The target is a bacterial cysteine methyltransferase: MSFFKEVYRVVKKIPKGKVLSYGQVAAMLGNPRAARQVGWALNGLQKSEKGMTETPWWRVVNKVGYLSIRGDDPTVKFLQRELLEKEGIKVSEEMVVDMDVYGWRQ

The starting nanobody, numbered sequentially along its chain like the target, is: QVQLQESGGGLVQAGGSLRLSCAASGSTFSKNIFGWYRQAPGKQRELVAVISGDRTESADSVKGRFTISRDNAKNTVYLQMDSLRPEDTAVYYCNAIIPTPRLLEYWGQGTQVTVSS

In silico complex, binder last:
């Protein structure tokens, strides 16, 4: 199974209303140094037309809770906030999620 | 589905002003994320401004000169462009994102803005 498919399987397990960091996803895959590659896998999803867009990429944030998704469309950060807020996750004006409150303990 | 139609472009002298409009039809206007982008010949398309709810953000290159806004009653998004410069010359595109678990993104056809010196 490809590394990207492994990332998607882990991310699909994140419950509504909870988040993980890129490093936590990478650690769950047995490769704690692969946080950047997790980000690459998730950035590709924002452009997907179907199927793979059902992976909850918006539930992955950086280690301090900042919404740091990168891509061709800088409005994705605003989209991520909207999706998180719809799940009851508070996002600060600085685009930060409280990892102590919303971090998923798997 | 969302359909977007830009208007208000044209030729203007440097230092002048224009207001672009983006008429939106389709699903829930008030919940969508709207953006204005621009593309000059030979350059990559770049974000100019974005609005989500009552929150806005503008690119540094237009900060203090361009203002994004919207009128939910008219289903219309605006870009007020003041203190225009020749480097603002571009095709301006309206963009809409429906904030659902699946990324649903829509683009208008664009309106030309030309700023003469």
């Amino acid at each position: 199974m490809s590394f990207f498919k492994e990332v998607y399987r882990v991310v699909k397990k994140i419950p509504k209303g909870k988040v993980l960091s890129y490093g936590q996803v990478a650690a769950m895959l047995g490769n704690p140094r692969a946080a950047r590659q997790v980000g690459w896998a998730l950035n590709g999803l924002q452009k997907s037309e179907k199927g793979m867009t059902e992976t909850p990429w918006w539930r992955v944030v950086n280690k301090v809770g900042y919404l740091s998704i990168r891509g061709d469309d800088p409005t994705v950060k605003f989209l991520q906030r909207e999706l998180l807020e719809k799940e009851g996750i508070k996002v600060s004006e600085e685009m930060v999620v409280d990892m102590d409150v919303y971090g998923w303990r798997q | 589905q969302v359909q977007l139609q830009e208007s208000g472009g044209g030729l203007v002298q440097a230092g002048g002003s224009l207001r672009l409009s983006c008429a939106a039809s389709g699903s829930t206007f008030s919940k969508n994320i709207f953006g204005w982008y621009r593309q000059a010949p030979g350059k990559q398309r770049e974000l100019v401004a974005v609005i989500s709810g009552d929150r806005t953000e503008s690119a540094d290159s237009v900060k203090g000169r361009f203002t994004i806004s919207r009128d939910n009653a008219k289903n219309t998004v605006y870009l007020q462009m003041d203190s225009l410069r020749p480097e603002d010359t571009a095709v301006y595109y309206c963009n809409a994102i429906i904030p659902t678990p699946r990324l649903l993104e829509y683009w208008g056809q664009g309106t030309q803005v030309t700023v003469s010196s």

All structures and changes in binding described here are computed, and none has been checked by experiment.

## Mutant 1: Asn95 and Glu105

Giving the binder lysine in place of Asn95 and alanine in place of Glu105 is predicted to reduce affinity. In the starting CDR3, Asn95 only grazes target Thr75, and Glu105 has no steady partner. The mutant cannot be placed reliably, so the cause is unclear, and the starting design remains the current lead.

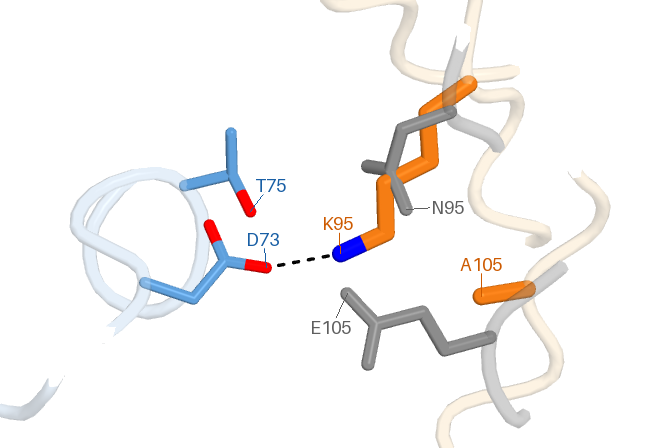
Lysine in place of Asn95 and alanine in place of Glu105, with old side chains gray, new ones orange, and target Asp73 and Thr75 blue. Each close-up shows one of several predicted models, with close polar atoms joined by dashes; some don't hold up in repeat predictions, and the text doesn't count them.

## Mutant 2: Pro99 and Thr100

Against the current lead, arginine in place of Pro99 with proline in place of Thr100 loses heavily on predicted binding. Pro99 makes a backbone hydrogen bond to target Lys86, while Thr100 brushes target Leu83. No dependable complex emerges, perhaps because moving the proline reshapes CDR3.

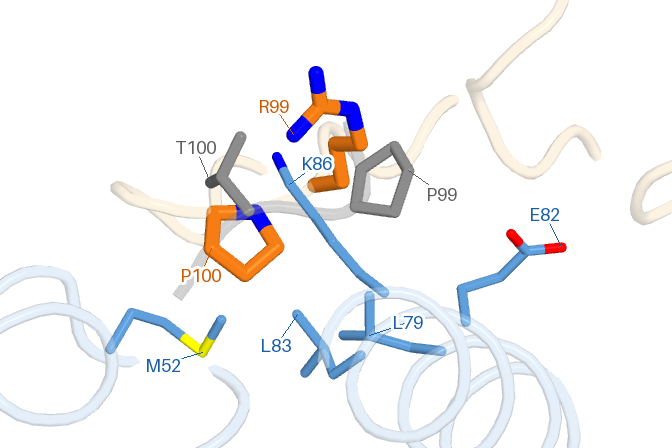
Arginine in place of Pro99 and proline in place of Thr100, with target Leu83 and Lys86.

## Mutant 3: Ile97 and Thr100

With phenylalanine in place of Ile97 and serine in place of Thr100, the modelled interface is much less stable. CDR3's Ile97 rests against target Thr75, where a ring may fit poorly, but the mutant's placement is uncertain and either edit could contribute.

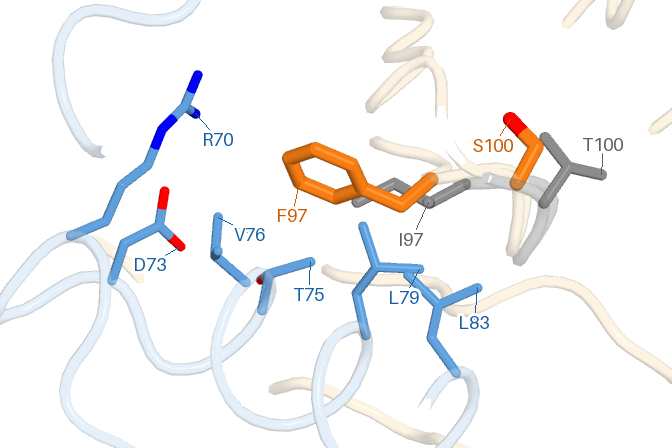
Phenylalanine in place of Ile97 and serine in place of Thr100, with target Thr75 and Leu83.

## Mutant 4: Ile33 and Ser52

Incorporating arginine in place of Ile33 and tyrosine in place of Ser52 is expected to cut affinity sharply. Ile33 in CDR1 lies against target Phe78 and Leu79, while Ser52 in CDR2 touches Phe78 and hydrogen-bonds to target Glu82. Added charge and bulk may disrupt this patch, though no reliable structure shows how.

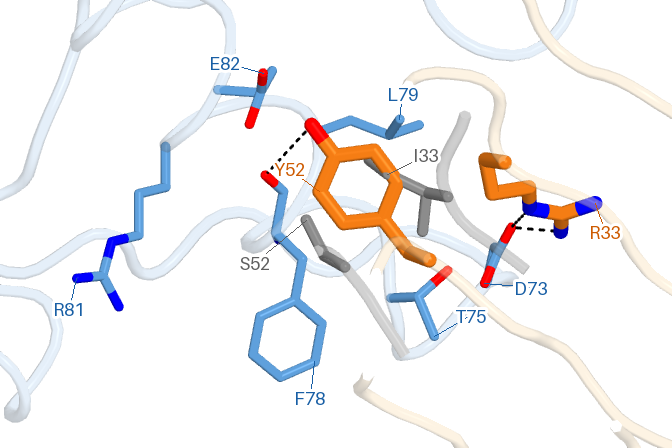
Arginine in place of Ile33 and tyrosine in place of Ser52, with target Phe78, Leu79 and Glu82.

## Mutant 5: Glu57 and Pro101

Methionine in place of Glu57 with leucine in place of Pro101 falls far behind the current lead on computed binding. Both original residues meet target rings, Glu57 at Phe78 and Pro101 at Trp58. Without a trustworthy model of the mutant, the loss goes unexplained.

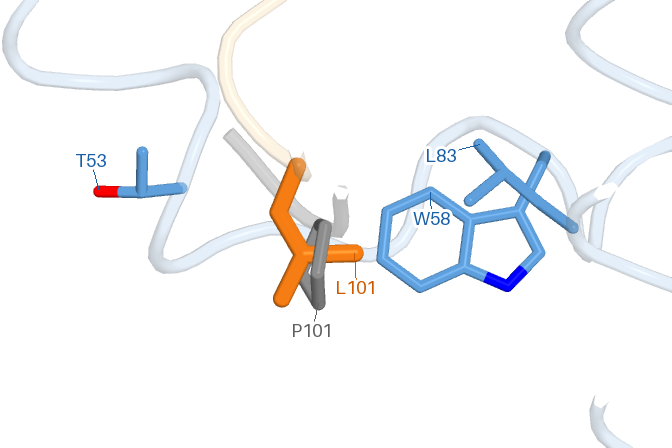
Leucine in place of Pro101, with target Thr53, Trp58 and Leu83.

## Mutant 6: Leu103

The predicted interface with glycine in place of Leu103 is more stable. This CDR3 leucine contacts target Gln46 and Leu79, whereas glycine only skims Leu79. Reduced contact does not explain a gain, though a more flexible loop might settle better. This mutant becomes the current lead.

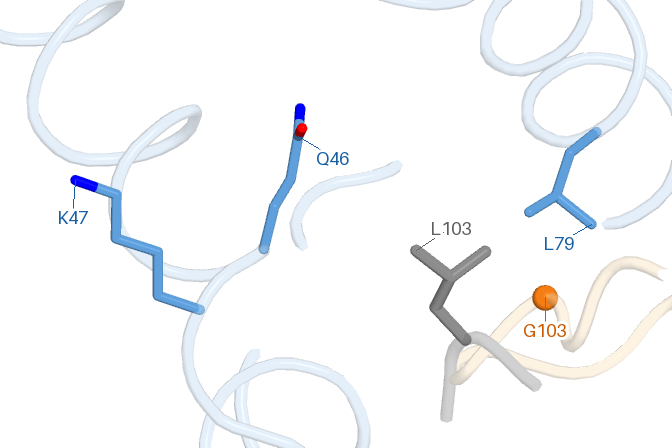
Glycine in place of Leu103, with target Gln46 and Leu79.

## Mutant 7: Val50

Incorporating isoleucine in place of Val50 is predicted to lower affinity. In the current lead this CDR2 valine sits against target Phe78, and isoleucine reaches target Thr75 as well. The added contact does not pay, suggesting that room here is limited.

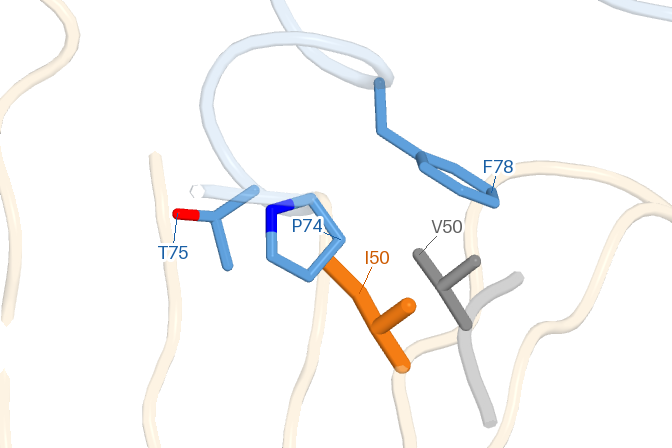
Isoleucine in place of Val50, with target Thr75 and Phe78.

## Mutant 8: Ser52

Against the current lead, lysine in place of Ser52 loses by a wide margin on predicted binding. Serine hydrogen-bonds to target Glu82. Lysine could in principle pair with that acid, but this mutant finds no convincing binding position, and the contacts do not say why.

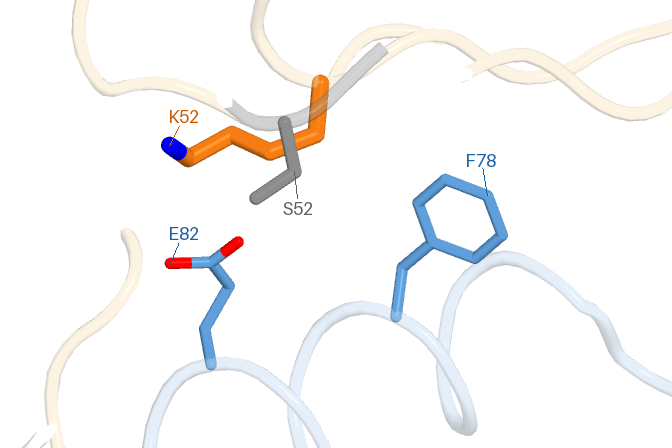
Lysine in place of Ser52, with target Phe78 and Glu82.

## Mutant 9: Val50 and Glu57

With lysine in place of Val50 and leucine in place of Glu57, the computed interface is far less stable. Both original CDR2 residues lean on target Phe78. Burying a charge at position 50 may be costly, but the edits come together and the resulting geometry is uncertain.

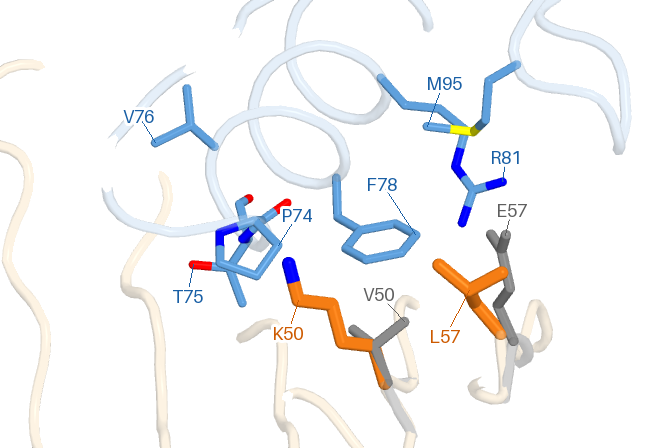
Lysine in place of Val50 and leucine in place of Glu57, overlaid on the earlier pose, with target Thr75 and Phe78.

## Mutant 10: Ile33

Incorporating asparagine in place of Ile33 is expected to weaken binding greatly. Isoleucine touches target Phe78, Leu79 and Glu82, and the mutant has no reliable docked position. This largely hydrophobic patch probably needs a nonpolar partner, which also fits the earlier result with arginine.

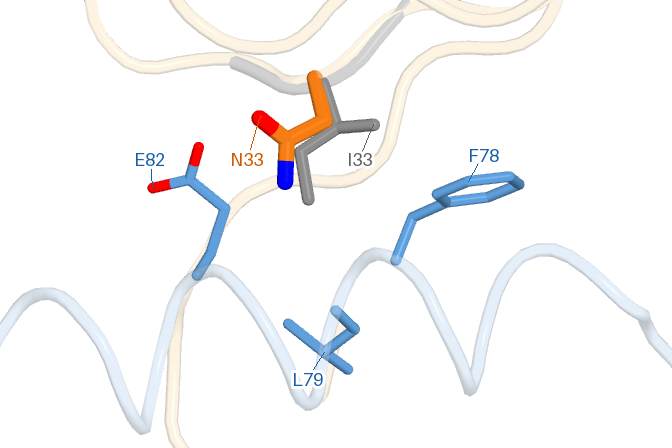
Asparagine in place of Ile33, overlaid on the earlier pose, with target Phe78, Leu79 and Glu82.

## Mutant 11: Gly53 and Pro101

Asparagine in place of Gly53 with valine in place of Pro101 trails the current lead on predicted binding. Asn53 hydrogen-bonds to target Glu82, where glycine has no steady contact. Val101 keeps proline's contact with target Trp58 but drops the backbone hydrogen bond to Trp57. Other contacts shift too, and losses such as binder Arg55's salt bridge to target Glu85 may outweigh the gains.

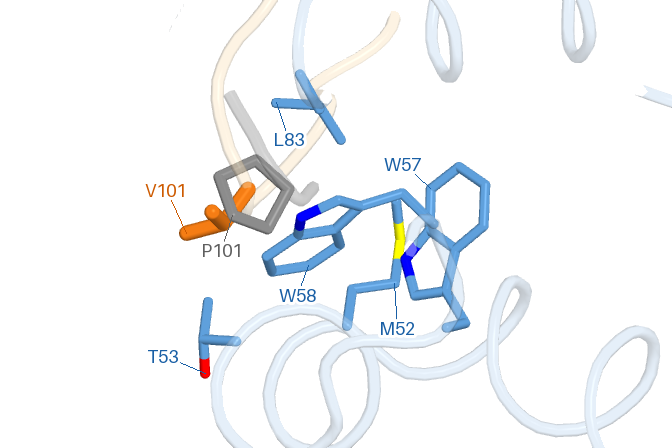
Valine in place of Pro101, with target Trp57 and Trp58.

## Mutant 12: Arg55 and Pro99

The modelled interface with serine in place of Arg55 and glycine in place of Pro99 is less stable. Ser55 touches target Phe78 and turns a like-charge encounter with target Arg81 into a hydrogen bond, but gives up the Glu85 salt bridge. Gly99 keeps the backbone bond to target Lys86. The missing bridge or a looser CDR3 could be responsible.

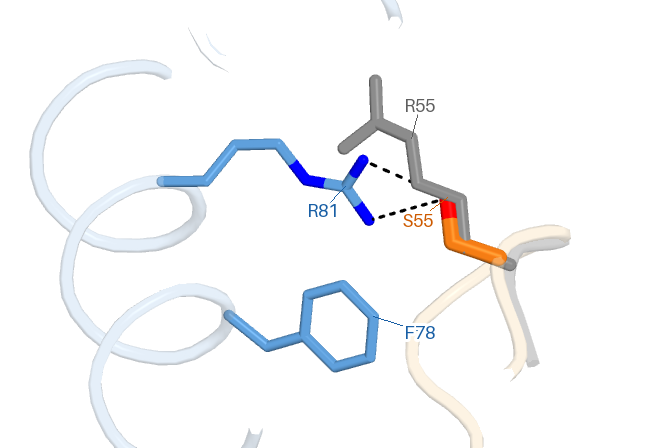
Serine in place of Arg55, with the old binder overlaid on the new pose beside target Phe78 and Arg81.

## Mutant 13: Val50

Incorporating methionine in place of Val50 reduces predicted affinity. Both side chains contact target Phe78. Binder Glu57 gains a salt bridge to target Arg81, but binder Ile33 parts from target Leu79. As with isoleucine, a larger residue seems to disturb a snug fit.

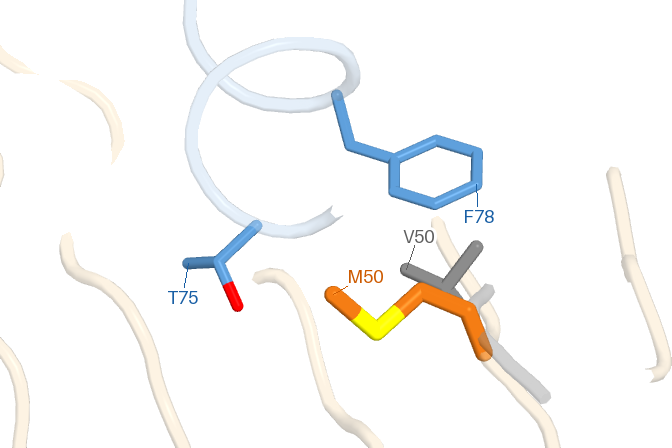
Methionine in place of Val50, with target Thr75 and Phe78.

## Mutant 14: Pro99 and Arg102

Against the current lead, isoleucine in place of Pro99 with leucine in place of Arg102 wins by a wide margin on predicted binding. Ile99 preserves the backbone bond to target Lys86 and adds packing against Leu79 and Glu82. Leu102 gives up arginine's salt bridge to target Glu49 but still touches it, and also reaches Ser48 and Met52. Broader nonpolar contact along CDR3 plausibly explains the gain, though neither edit can be credited alone. Both are carried forward.

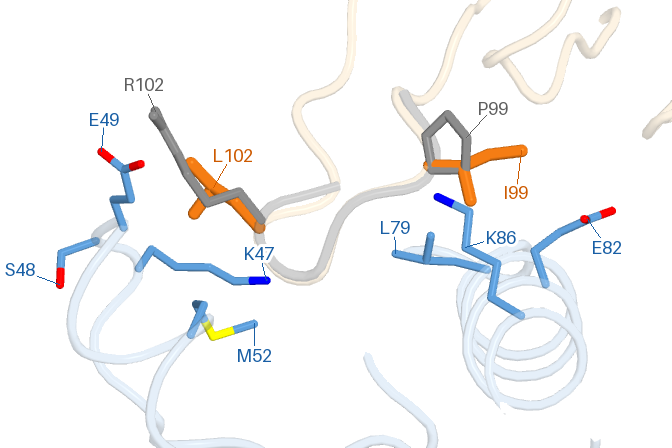
Isoleucine in place of Pro99 and leucine in place of Arg102, with target Glu49, Met52, Leu79 and Lys86.

## Mutant 15: Ser52 and Glu105

With lysine in place of Ser52 and arginine in place of Glu105, the computed interface is more stable. Lys52 lies along target Phe78 and replaces serine's hydrogen bond to Glu82 with a salt bridge. Arg105 removes a negative charge near target Asp73 and hydrogen-bonds to Thr75. Binder Arg55 and Glu57 also gain bridges to target Glu82 and Lys77, respectively.

Lys52 alone fares badly in mutant 8, so its effect seems to depend on Arg105 or the intervening CDR3 edits. Both edits join the current lead.

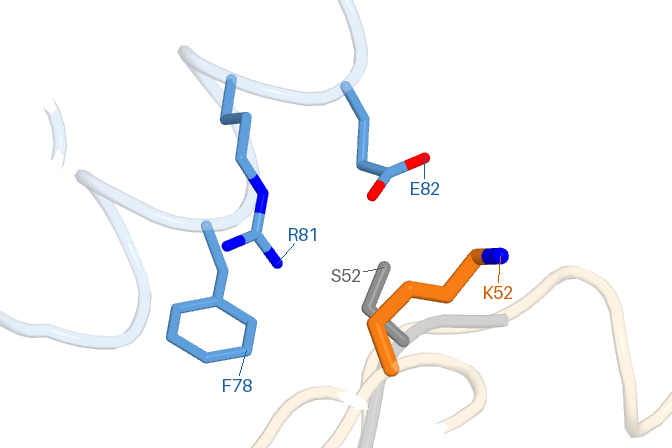
Lysine in place of Ser52, with target Phe78, Arg81 and Glu82.

## Mutant 16: Ile97

Incorporating serine in place of Ile97 is predicted to lower affinity steeply. Isoleucine presses against target Thr75, and the mutant yields no dependable complex. Serine is probably too small and polar to supply that packing.

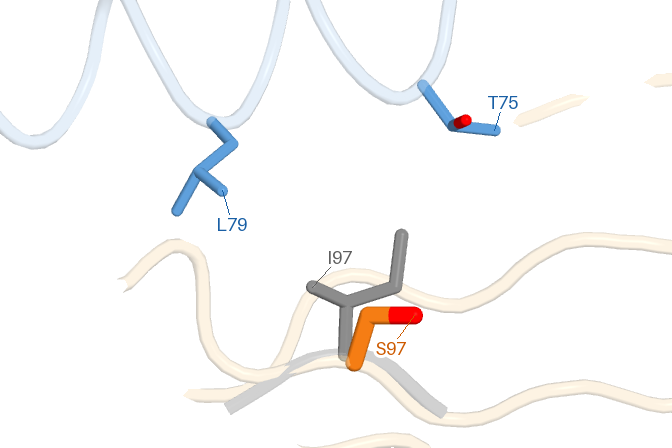
Serine in place of Ile97, overlaid on the earlier pose, with target Thr75 and Leu79.

## Mutant 17: Arg105

Against the current lead, leucine in place of Arg105 loses on predicted binding. The hydrogen bond to target Thr75 disappears, leaving only a glancing contact with Asp73. Despite gains elsewhere, binder Leu47, Val50 and Lys52 each lose a contact. A positive hydrogen-bond donor appears to suit this polar spot better.

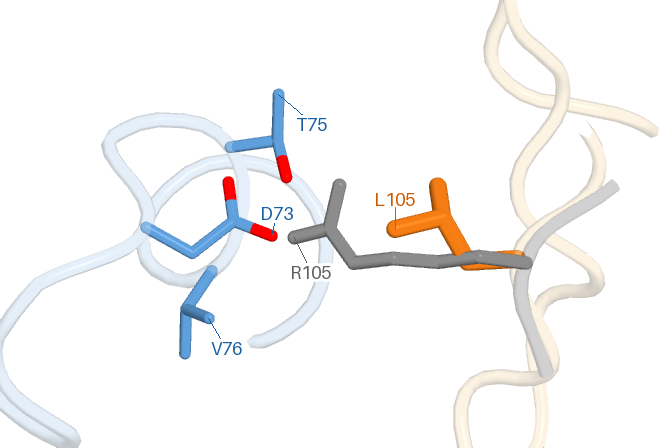
Leucine in place of Arg105, with target Asp73 and Thr75.

## Mutant 18: Ile97

The modelled interface with phenylalanine in place of Ile97 is much less stable. The ring keeps the contact with target Thr75 and adds Leu79. Binder Arg105 gains a salt bridge to target Asp73, while binder Lys52 leaves target Phe78. These contacts hardly explain so large a loss, but ill-fitting bulk would agree with mutant 3.

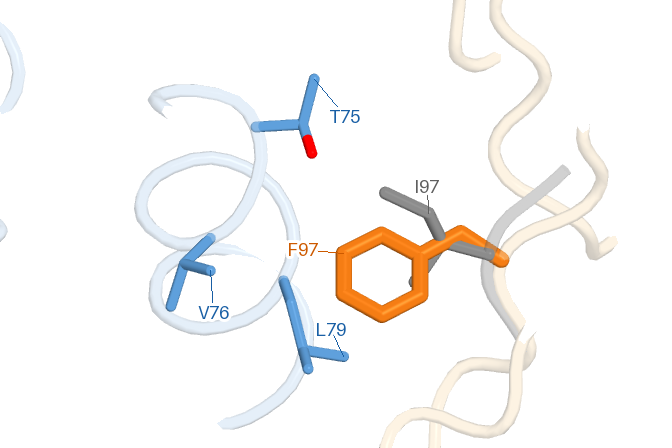
Phenylalanine in place of Ile97, with target Thr75, Val76 and Leu79.

## What the predictions favor

Mutant 15 is the best overall, with a confidently modelled interface and far better predicted binding than the start. It carries Lys52, Ile99, Leu102, Gly103 and Arg105: QVQLQESGGGLVQAGGSLRLSCAASGSTFSKNIFGWYRQAPGKQRELVAVIKGDRTESADSVKGRFTISRDNAKNTVYLQMDSLRPEDTAVYYCNAIIITPLGLRYWGQGTQVTVSS

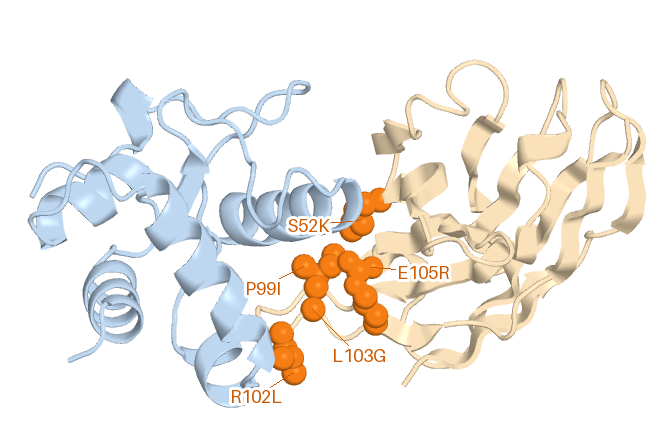
The final complex, with the target pale blue, the binder pale orange and side chains that differ from the start as orange spheres.

The predictions favor medium-sized aliphatic side chains over the target's helical Thr75, Phe78 and Leu79: isoleucine at binder positions 33, 97 and 99, and valine at 50. Framework Tyr37 and Leu47 also hold Thr75, while Pro101 and Leu102 extend the interface to target Trp58 and Met52. Glycine is preferred to leucine at 103.

Around this core they favor complementary charge and hydrogen bonding: binder Lys52 and Arg55 toward target Glu82 and Glu85, Glu57 toward target Lys77, and Arg105 toward Thr75. Lys52 is supported only alongside the other retained edits. They argue against polar residues at 33, larger ones at 50, and either a small polar residue or a phenyl ring at 97, even where extra bulk adds contacts.